A tryptophan sits in a loop of this YdhK family protein from Bacilli, with a histidine and a lysine just before it in the chain. It is the largest side chain in the site explored here, among neighbors that range from greasy to charged. The binder is a 123-residue nanobody, and each step edits the best design so far, called the reference. All the structures and binding effects are computed: they may be plausible, but none has been measured.

Target sequence, possibly a single domain of the protein: INEIEGNRKEYKKGDKVTLNADHMAGMKNSPATIVEIQKGPAYMVNYQPTNGGKQVTNHKWVAEDEIEKR

Starting nanobody: QVQLQESGGGLVQAGGSLRLSCAASGQTSSIIYVGWFRQAPGKEREFVALINWKKGKPYYADSVQGRFTISRDNAETTVYLQMNSLKPEDTAVYYCAAMAVGDSDGNQPSEYWGQGTQVTVSS

In silico complex, binder last:
């Protein structure tokens, strides 16, 4: 069996991604970097808000379907 | 500020089931995610399951997919983890955690953790 199917996307520490999540102001569409992986579909990220805010570091959590690789 | 209280842990035989509860109180309208994490002795805390508070979408670690179900009671601010087909490797302290906005500076979300509840699965 595989792994649960299907091709679970696998992001690694340091990967550059774009966030689709809107947890905080300016987060959606922001460029981000994967900082930590919680052995599953949850990630910690650093991101630069699209609204000009200061970089956010160590944001917990974004889900696998809230990010896409750049 | 959000307070979290876990319950439902205990000793169970392999193949059995337990249901954990996480009761949230305080400024619960600010919660974005609630999840369960676990830590076995000598290991790092690991992700188990997460639920989007408003949308109800669940997410699971590969090791529990198909066996565990996270859910939220819409009438109460309680999140459940139904654990079926338990295995000895599921033995750990299970922590409820929430990510919320509005309680901290600027663009930093606040995370809140319960005290943990022990789950022990005997073979």
């Amino acid at each position: 069996i595989n792994e649960i199917e299907g091709n679970r996307k696998e992001y690694k520490k340091g990967d550059k991604v774009t966030l689709n999540a809107d947890h905080m102001a300016g987060m959606k569409n922001s460029p981000a970097t994967i900082v930590e992986i919680q052995k599953g579909p949850a990630y910690m990220v650093n991101y630069q808000p699209t609204n000009g805010g200061k970089q956010v570091t160590n944001h917990k959590w974004v889900a696998e379907d809230e990010i896409e690789k750049r | 500020q959000v307070q979290l209280q876990e319950s439902g842990g205990g000793l169970v035989q392999a193949g059995g089931s337990l249901r954990l509860s996480c009761a949230a109180s305080g400024q619960t309208s600010s919660i974005i995610y609630v999840g369960w994490f676990r830590q076995a002795p000598g290991k790092e805390r690991e992700f188990v399951a997460l639920i989007n508070w408003k949308k109800g979408k669940p997410y699971y670690a590969d090791s529990v997919q198909g066996r565990f179900t996270i859910s939220r009671d819409n009438a109460e601010t309680t999140v459940y983890l139904q654990m079926n087909s338990l295995k000895p490797e599921d033995t750990a302290v299970y922590y409820c955690a929430a990510m919320a906005v509005g309680d901290s500076d600027g663009n930093q979300p606040s995370e809140y953790w319960g005290q943990g509840t022990q789950v022990t699965v005997s073979s």

Residues are numbered sequentially along each chain, without an antibody numbering scheme. The starting design is the first reference, and the prediction cannot place it on the target with confidence.

## Step 1: Gly106Ala

With Gly106Ala in CDR3, the nanobody ranks about the same. Alanine adds a methyl group and restricts the backbone a little, but neither version docks convincingly, so there are no contacts to compare. Gly106 stays.

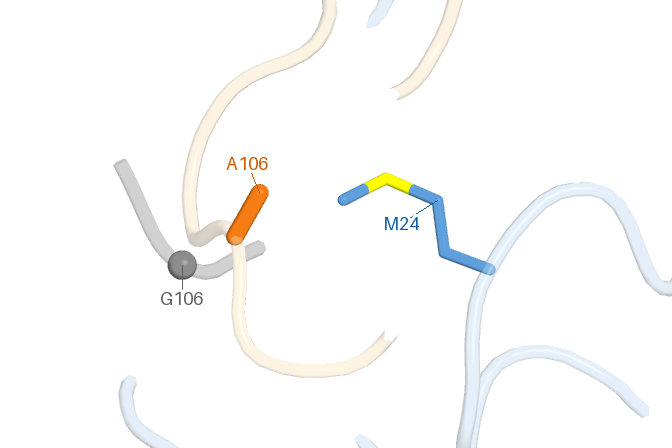
Gly106Ala near target Met24, with the old side chain in gray, the new one in orange and the target's residues in blue. Throughout, dashed lines are the polar contacts of just the one model drawn; the description keeps to bonds found in a majority of the models.

## Step 2: Tyr33Leu

Tyr33Leu, in CDR1, is predicted to boost binding greatly. The nanobody now has a well-defined pose, in which Leu33 packs against the target's His23 and Trp61. A compact, nonpolar side chain probably fits beside these rings more easily than a long, rigid tyrosine. This design becomes the reference.

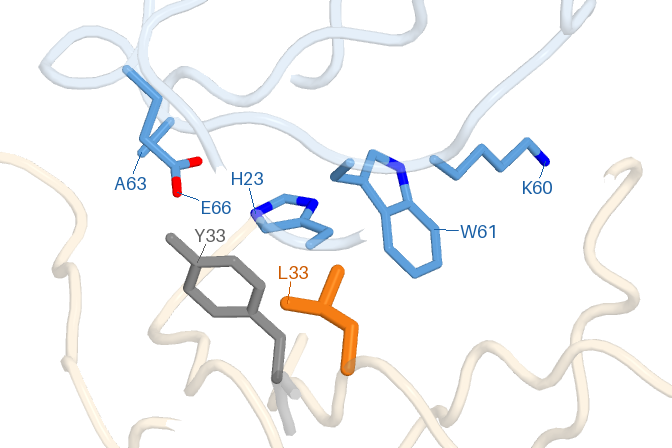
Tyr33Leu with target His23, Lys60, Trp61, Ala63 and Glu66.

## Step 3: Asn107Phe

Asn107Phe, in CDR3, leaves the ranking essentially unchanged. Both side chains lie against target Met24, and the greasier ring brings no evident benefit. Elsewhere, binder Glu46 loses a salt bridge to target Lys39, while an unfavorable pairing of binder Asp62 with target Glu64 also disappears. The edit is not kept.

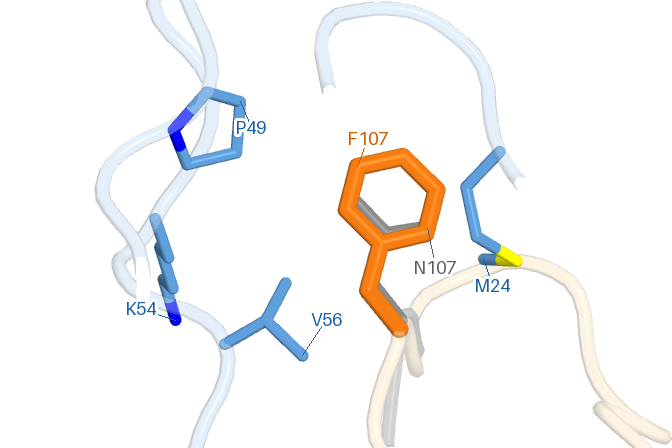
Asn107Phe with target Met24, Pro49, Lys54 and Val56.

## Step 4: Leu33Phe, Asn52His, Asn107Phe

Combining Leu33Phe in CDR1, Asn52His in CDR2 and Asn107Phe in CDR3 gives a design that ranks far worse. It has no reliable pose, whereas the reference packs Leu33 on target His23 and Trp61 and hydrogen-bonds Asn52 to target Asp22. Phe107 was tolerated alone, so suspicion falls on the new rings at 33 and 52, which this step cannot separate. The reference stands.

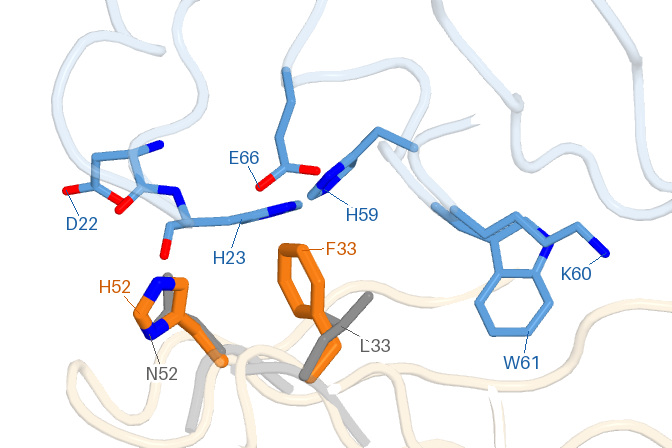
Leu33Phe and Asn52His, with the variant laid onto the earlier design's pose, near target Asp22, His23, Lys60 and Trp61.

## Step 5: Ile32Leu, Leu50Phe, Glu111Arg

Ile32Leu in CDR1, Leu50Phe in CDR2 and Glu111Arg in CDR3 are together predicted to diminish binding sharply. Leu32 adds target His23 to its contact with Met24. Phe50 presses on target Val62, Ala63 and Glu66, where leucine only grazed Trp61 and Ala63.

Arg111, however, replaces a salt bridge to target Lys60 with a positive charge beside that lysine. Binder Glu44 and Glu46 also lose target Lys39, and binder Met99 leaves target Trp61. Repulsion is a plausible contributor, though the edits are not tested singly. All are dropped.

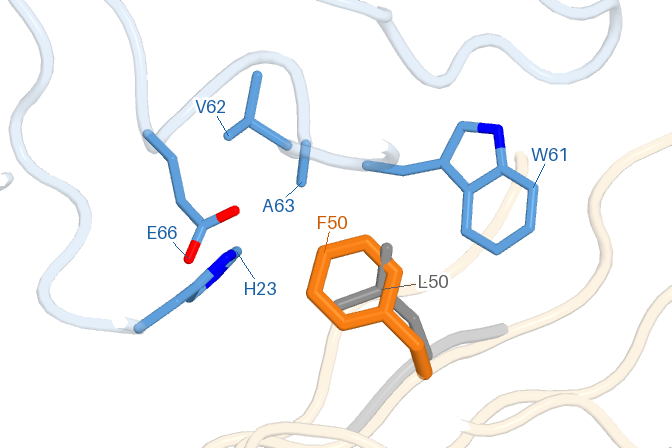
Leu50Phe with target His23, Trp61, Val62, Ala63 and Glu66.

## Step 6: Leu33Phe

On its own, Leu33Phe ranks far worse. The leucine's packing on target His23 and Trp61 gives way to a complex that cannot be placed with confidence. Phenylalanine is hydrophobic too, so size or shape is the likely problem. This edit would be enough to account for step 4, and Leu33 stays.

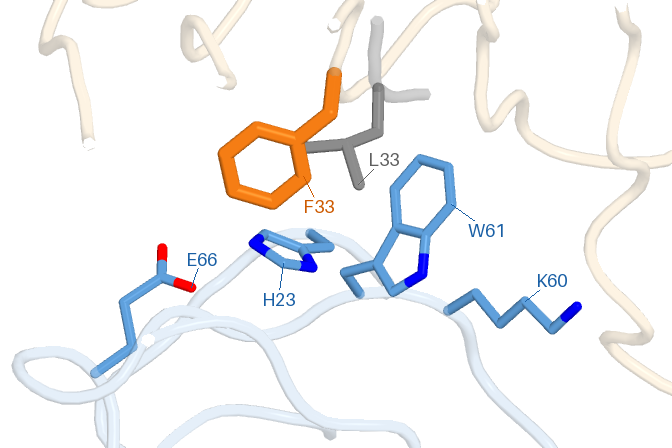
Leu33Phe with target His23, Lys60, Trp61 and Glu66.

## Step 7: Leu33Tyr, Asn107Tyr, Gln108Arg

Leu33Tyr, joined by Asn107Tyr and Gln108Arg in CDR3, is predicted to diminish binding greatly. The nanobody docks in a shifted pose. Tyr33 touches target His23 and hydrogen-bonds to Glu66, but no longer meets Trp61. Tyr107 leaves target Met24 for Lys54 and Val56, with hydrogen bonds to Gln55 and Thr57. Arg108 keeps only the glutamine's bond to the target Thr57 backbone.

Binder Ile32 and Glu44 also slip off target Met24 and Lys39, respectively. The new contacts apparently do not make up for the disturbed fit, and the reference is unchanged.

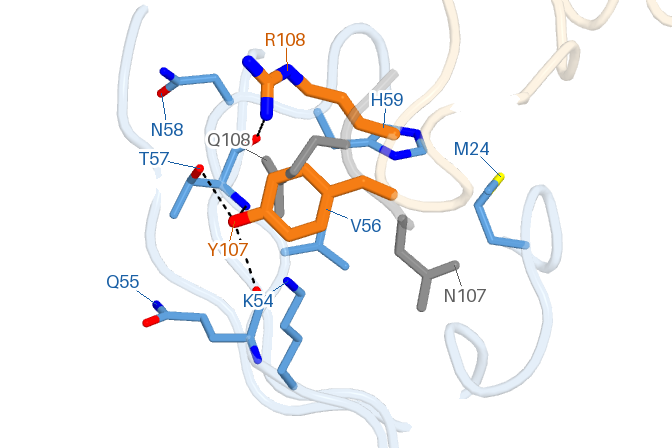
Asn107Tyr and Gln108Arg with target Met24 and the stretch from Lys54 to His59.

## Step 8: Ile32Leu, Leu50Val, Asn52Lys

The design carrying Ile32Leu, Leu50Val and Asn52Lys ranks much worse. Leu32 still rests on target Met24, while the shorter Val50 makes no lasting contact. Lys52 turns the hydrogen bond with target Asp22 into a salt bridge, and binder Lys57 forms another with target Asp65.

Meanwhile, binder Tyr59 loses its hold on target Asp65 and Glu66. Exposed salt bridges compete with water and may be poor compensation for that loss. None of these edits is kept.

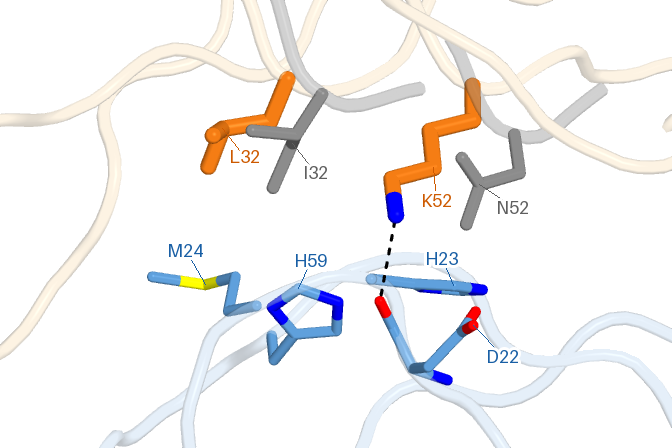
Ile32Leu and Asn52Lys with target Asp22, His23, Met24 and His59.

## Step 9: Gln108Gly

Gln108Gly, in CDR3, is predicted to boost binding. Glutamine packed on target Val56 and hydrogen-bonded to the side chain and backbone of Thr57. Glycine instead pairs backbone to backbone with Thr57, and binder Gly106 now does so too.

With no side chain and more backbone freedom, glycine probably lets the loop lie closer to the target. The gain comes despite binder Asn107 leaving target Met24, and binder Ala97 and Trp113 leaving target Trp61, on which Leu50 now packs. This is the new reference.

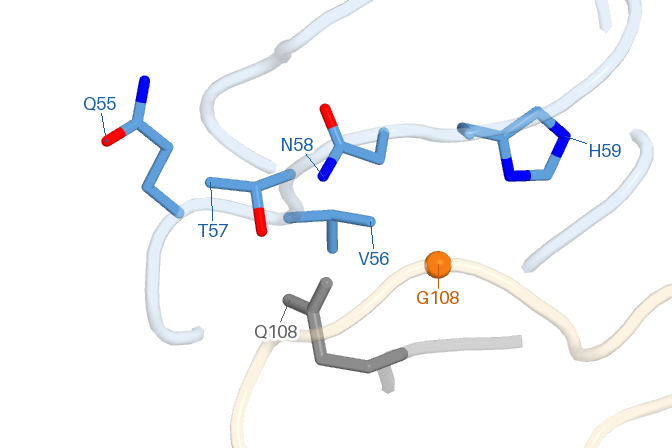
Gln108Gly with target Gln55, Val56, Thr57, Asn58 and His59.

## Step 10: Leu33Tyr

Tried alone on the updated reference, Leu33Tyr ranks far worse. Leucine packs on target His23 here, and with tyrosine the pose becomes uncertain again. The rearranged CDR3 evidently does not make up for an aromatic ring at 33, so leucine remains.

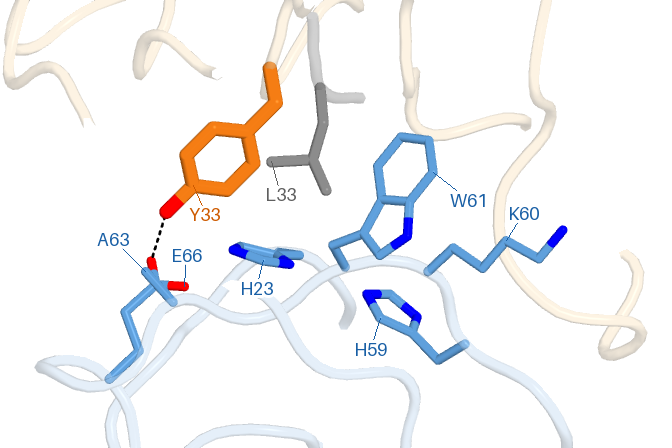
Leu33Tyr with target His23, His59, Lys60, Trp61, Ala63 and Glu66.

## Step 11: Ile32Gln

A large drop in binding is predicted for Ile32Gln in CDR1. Glutamine still touches target Met24, but a polar amide is probably a poorer partner for methionine than isoleucine's branched hydrocarbon. Binder Gly106 also loses its backbone pairing with target Thr57, suggesting that the effect spreads to CDR3. Ile32 is retained.

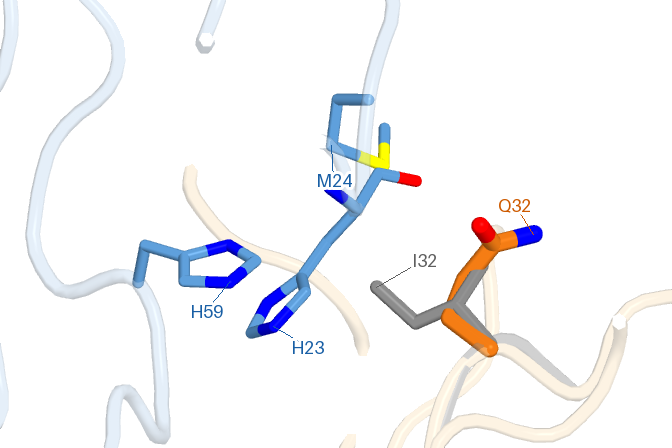
Ile32Gln with target His23, Met24 and His59.

## Step 12: Gly106Ser

Gly106Ser makes no real difference to the ranking. Serine keeps the backbone pairing with target Thr57, gives up a further hydrogen bond to that residue and gains packing on target Lys54. There seems to be room for a small side chain here, but the reference keeps glycine.

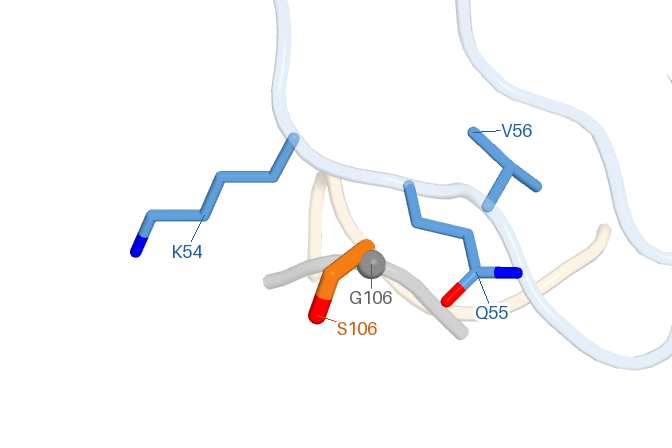
Gly106Ser with target Lys54, Gln55 and Val56.

## Step 13: Glu111Leu

After Glu111Leu in CDR3, the design ranks about level with the reference. The salt bridge and packing with target Lys60 are exchanged for packing on target Trp61. The bridge is therefore dispensable in this model, perhaps because the nonpolar contact offsets its loss. Glu111 stays.

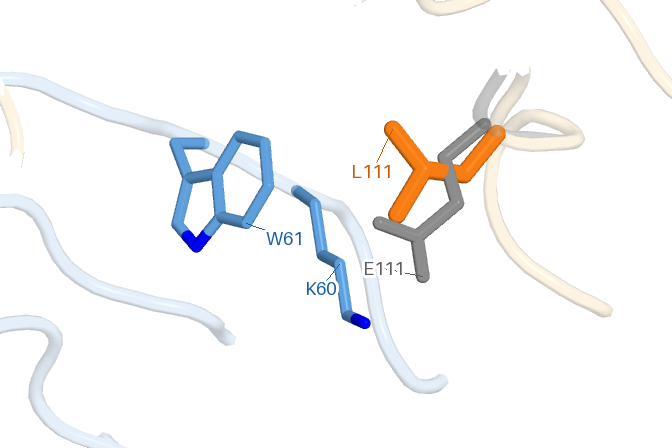
Glu111Leu with target Lys60 and Trp61.

## Step 14: Leu33Thr, Asn52Ser, Trp53Phe

Leu33Thr in CDR1, with Asn52Ser and Trp53Phe in CDR2, ranks better. Thr33 preserves the packing on target His23, and Ser52 the hydrogen bond to target Asp22. Neither residue at 53 makes a persistent contact. Elsewhere, binder Leu50 leaves target Trp61, and binder Tyr59 and Asp62 lose hydrogen bonds to target Glu66 and Gly40, respectively.

These contacts do not explain the gain. Each new side chain is smaller, which may ease crowding, but no single edit can take the credit. All three pass into the new reference.

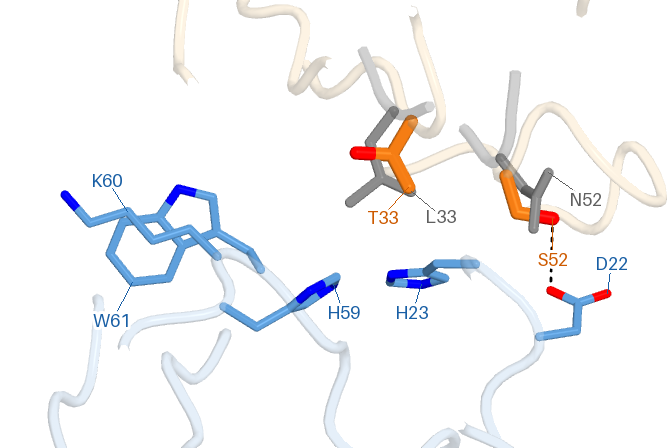
Leu33Thr and Asn52Ser with target Asp22, His23, His59, Lys60 and Trp61.

## Step 15: Ser29Leu

Ser29Leu, in CDR1, is predicted to diminish binding substantially. Neither side chain steadily touches the target, yet binder Ile32 picks up target His23 and Gly106 loses its backbone pairing with target Thr57. The effect looks indirect, possibly a change in loop shape when a small polar residue becomes large and greasy. Serine is kept.

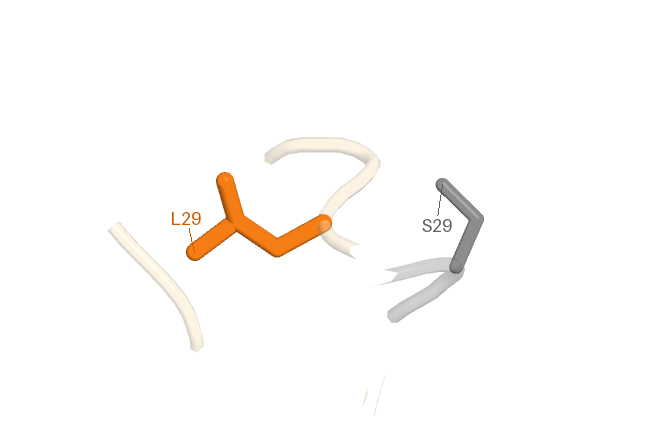
Ser29Leu, with the old binder laid onto the new pose and no target residue close enough to be drawn.

## Step 16: Ile32Thr, Lys54Arg, Tyr59Phe

With Ile32Thr in CDR1 and Lys54Arg and Tyr59Phe in CDR2, the nanobody ranks worse. Thr32 stays on target Met24, and Phe59 covers target Ala63, Asp65 and Glu66 just as tyrosine did. Where lysine only brushed target Asp22 and Ala25, Arg54 bonds to the Asp22 backbone and packs on His23 and Met24.

Against that, binder Gly106 loses its hydrogen bonds to target Thr57. This loss, or the more polar residue at 32, could explain the decline. The edits are discarded.

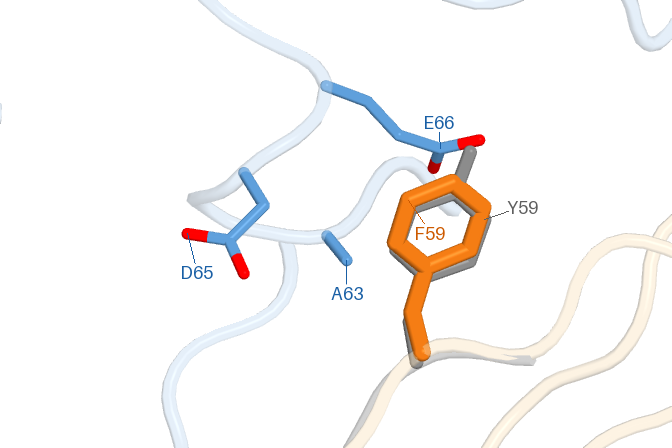
Tyr59Phe with target Ala63, Asp65 and Glu66.

## Step 17: Ser52Tyr, Lys55Ser, Tyr59Lys

The CDR2 edits Ser52Tyr, Lys55Ser and Tyr59Lys are predicted to diminish binding by a wide margin. Tyr52 gives up target Asp22 to reach His23, Glu66 and the Trp61 backbone, and Ser55 loses the lysine's packing on Asp22. Lys59 still touches target Ala63 and Glu66 and forms a salt bridge with Asp65.

Binder Thr33 comes off target His23, possibly displaced by the tyrosine, and Gly106 detaches from target Thr57. The blame cannot be assigned to one edit, and the reference holds.

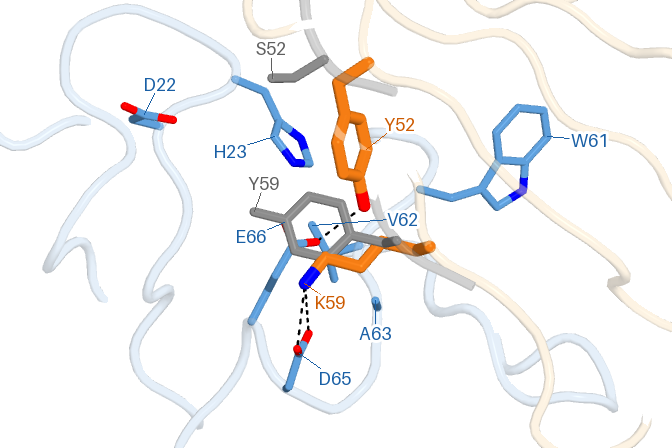
Tyr59Lys and Ser52Tyr with target Asp22, His23, Trp61, Val62, Ala63, Asp65 and Glu66.

## Step 18: Pro109Ser

Pro109Ser, in CDR3, ranks far worse. Proline packs against target His59, whereas serine hydrogen-bonds to the backbone of target Lys60. The new bond probably cannot replace both the ring's packing and the stiffness it gives a glycine-rich loop. Pro109 stays.

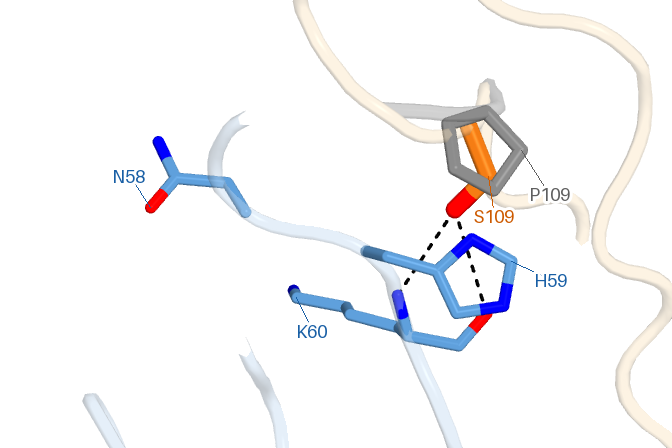
Pro109Ser with target Asn58, His59 and Lys60.

## What this target wants

The best design is the one from step 14. It differs from the start by Tyr33Thr, Asn52Ser, Trp53Phe and Gln108Gly, ranks far better, and has a confidently predicted interface.

Final nanobody: QVQLQESGGGLVQAGGSLRLSCAASGQTSSIITVGWFRQAPGKEREFVALISFKKGKPYYADSVQGRFTISRDNAETTVYLQMNSLKPEDTAVYYCAAMAVGDSDGNGPSEYWGQGTQVTVSS

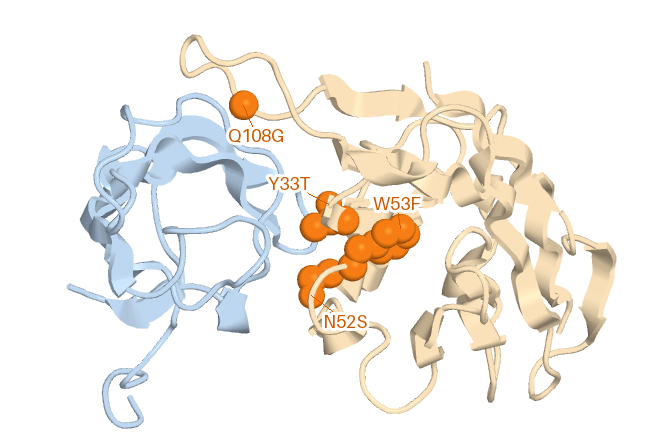
The whole final complex, with the target in pale blue, the binder in pale orange and the side chains that differ from the start as orange spheres.

At target His23 and Met24, the predictions favor a compact residue at binder position 33, such as leucine or threonine, beside a hydrophobic Ile32. In CDR2, they favor a small hydrogen-bonding residue at 52 facing target Asp22, with Lys55 alongside and Tyr59 lying across target Ala63, Asp65 and Glu66. Those CDR2 preferences are less certain, because the edits came in groups.

In CDR3, the favored arrangement pairs the backbones of Gly108 and a small residue at 106 with target Thr57, and sets Pro109 against target His59. Position 111 accepts either glutamate for target Lys60 or leucine for target Trp61. Binder Met99 and Phe37 also pack on that tryptophan, and framework residues 44 to 47 meet the target from Gln38 to Ala42, though none of these was edited.

The predictions argue against an aromatic ring at 33, glutamine at 32, leucine at 29, serine at 109 and, more tentatively, a positive charge facing target Lys60. They favor compact side chains and a close backbone fit, and added salt bridges or hydrogen bonds did not rescue the designs that disturbed that fit.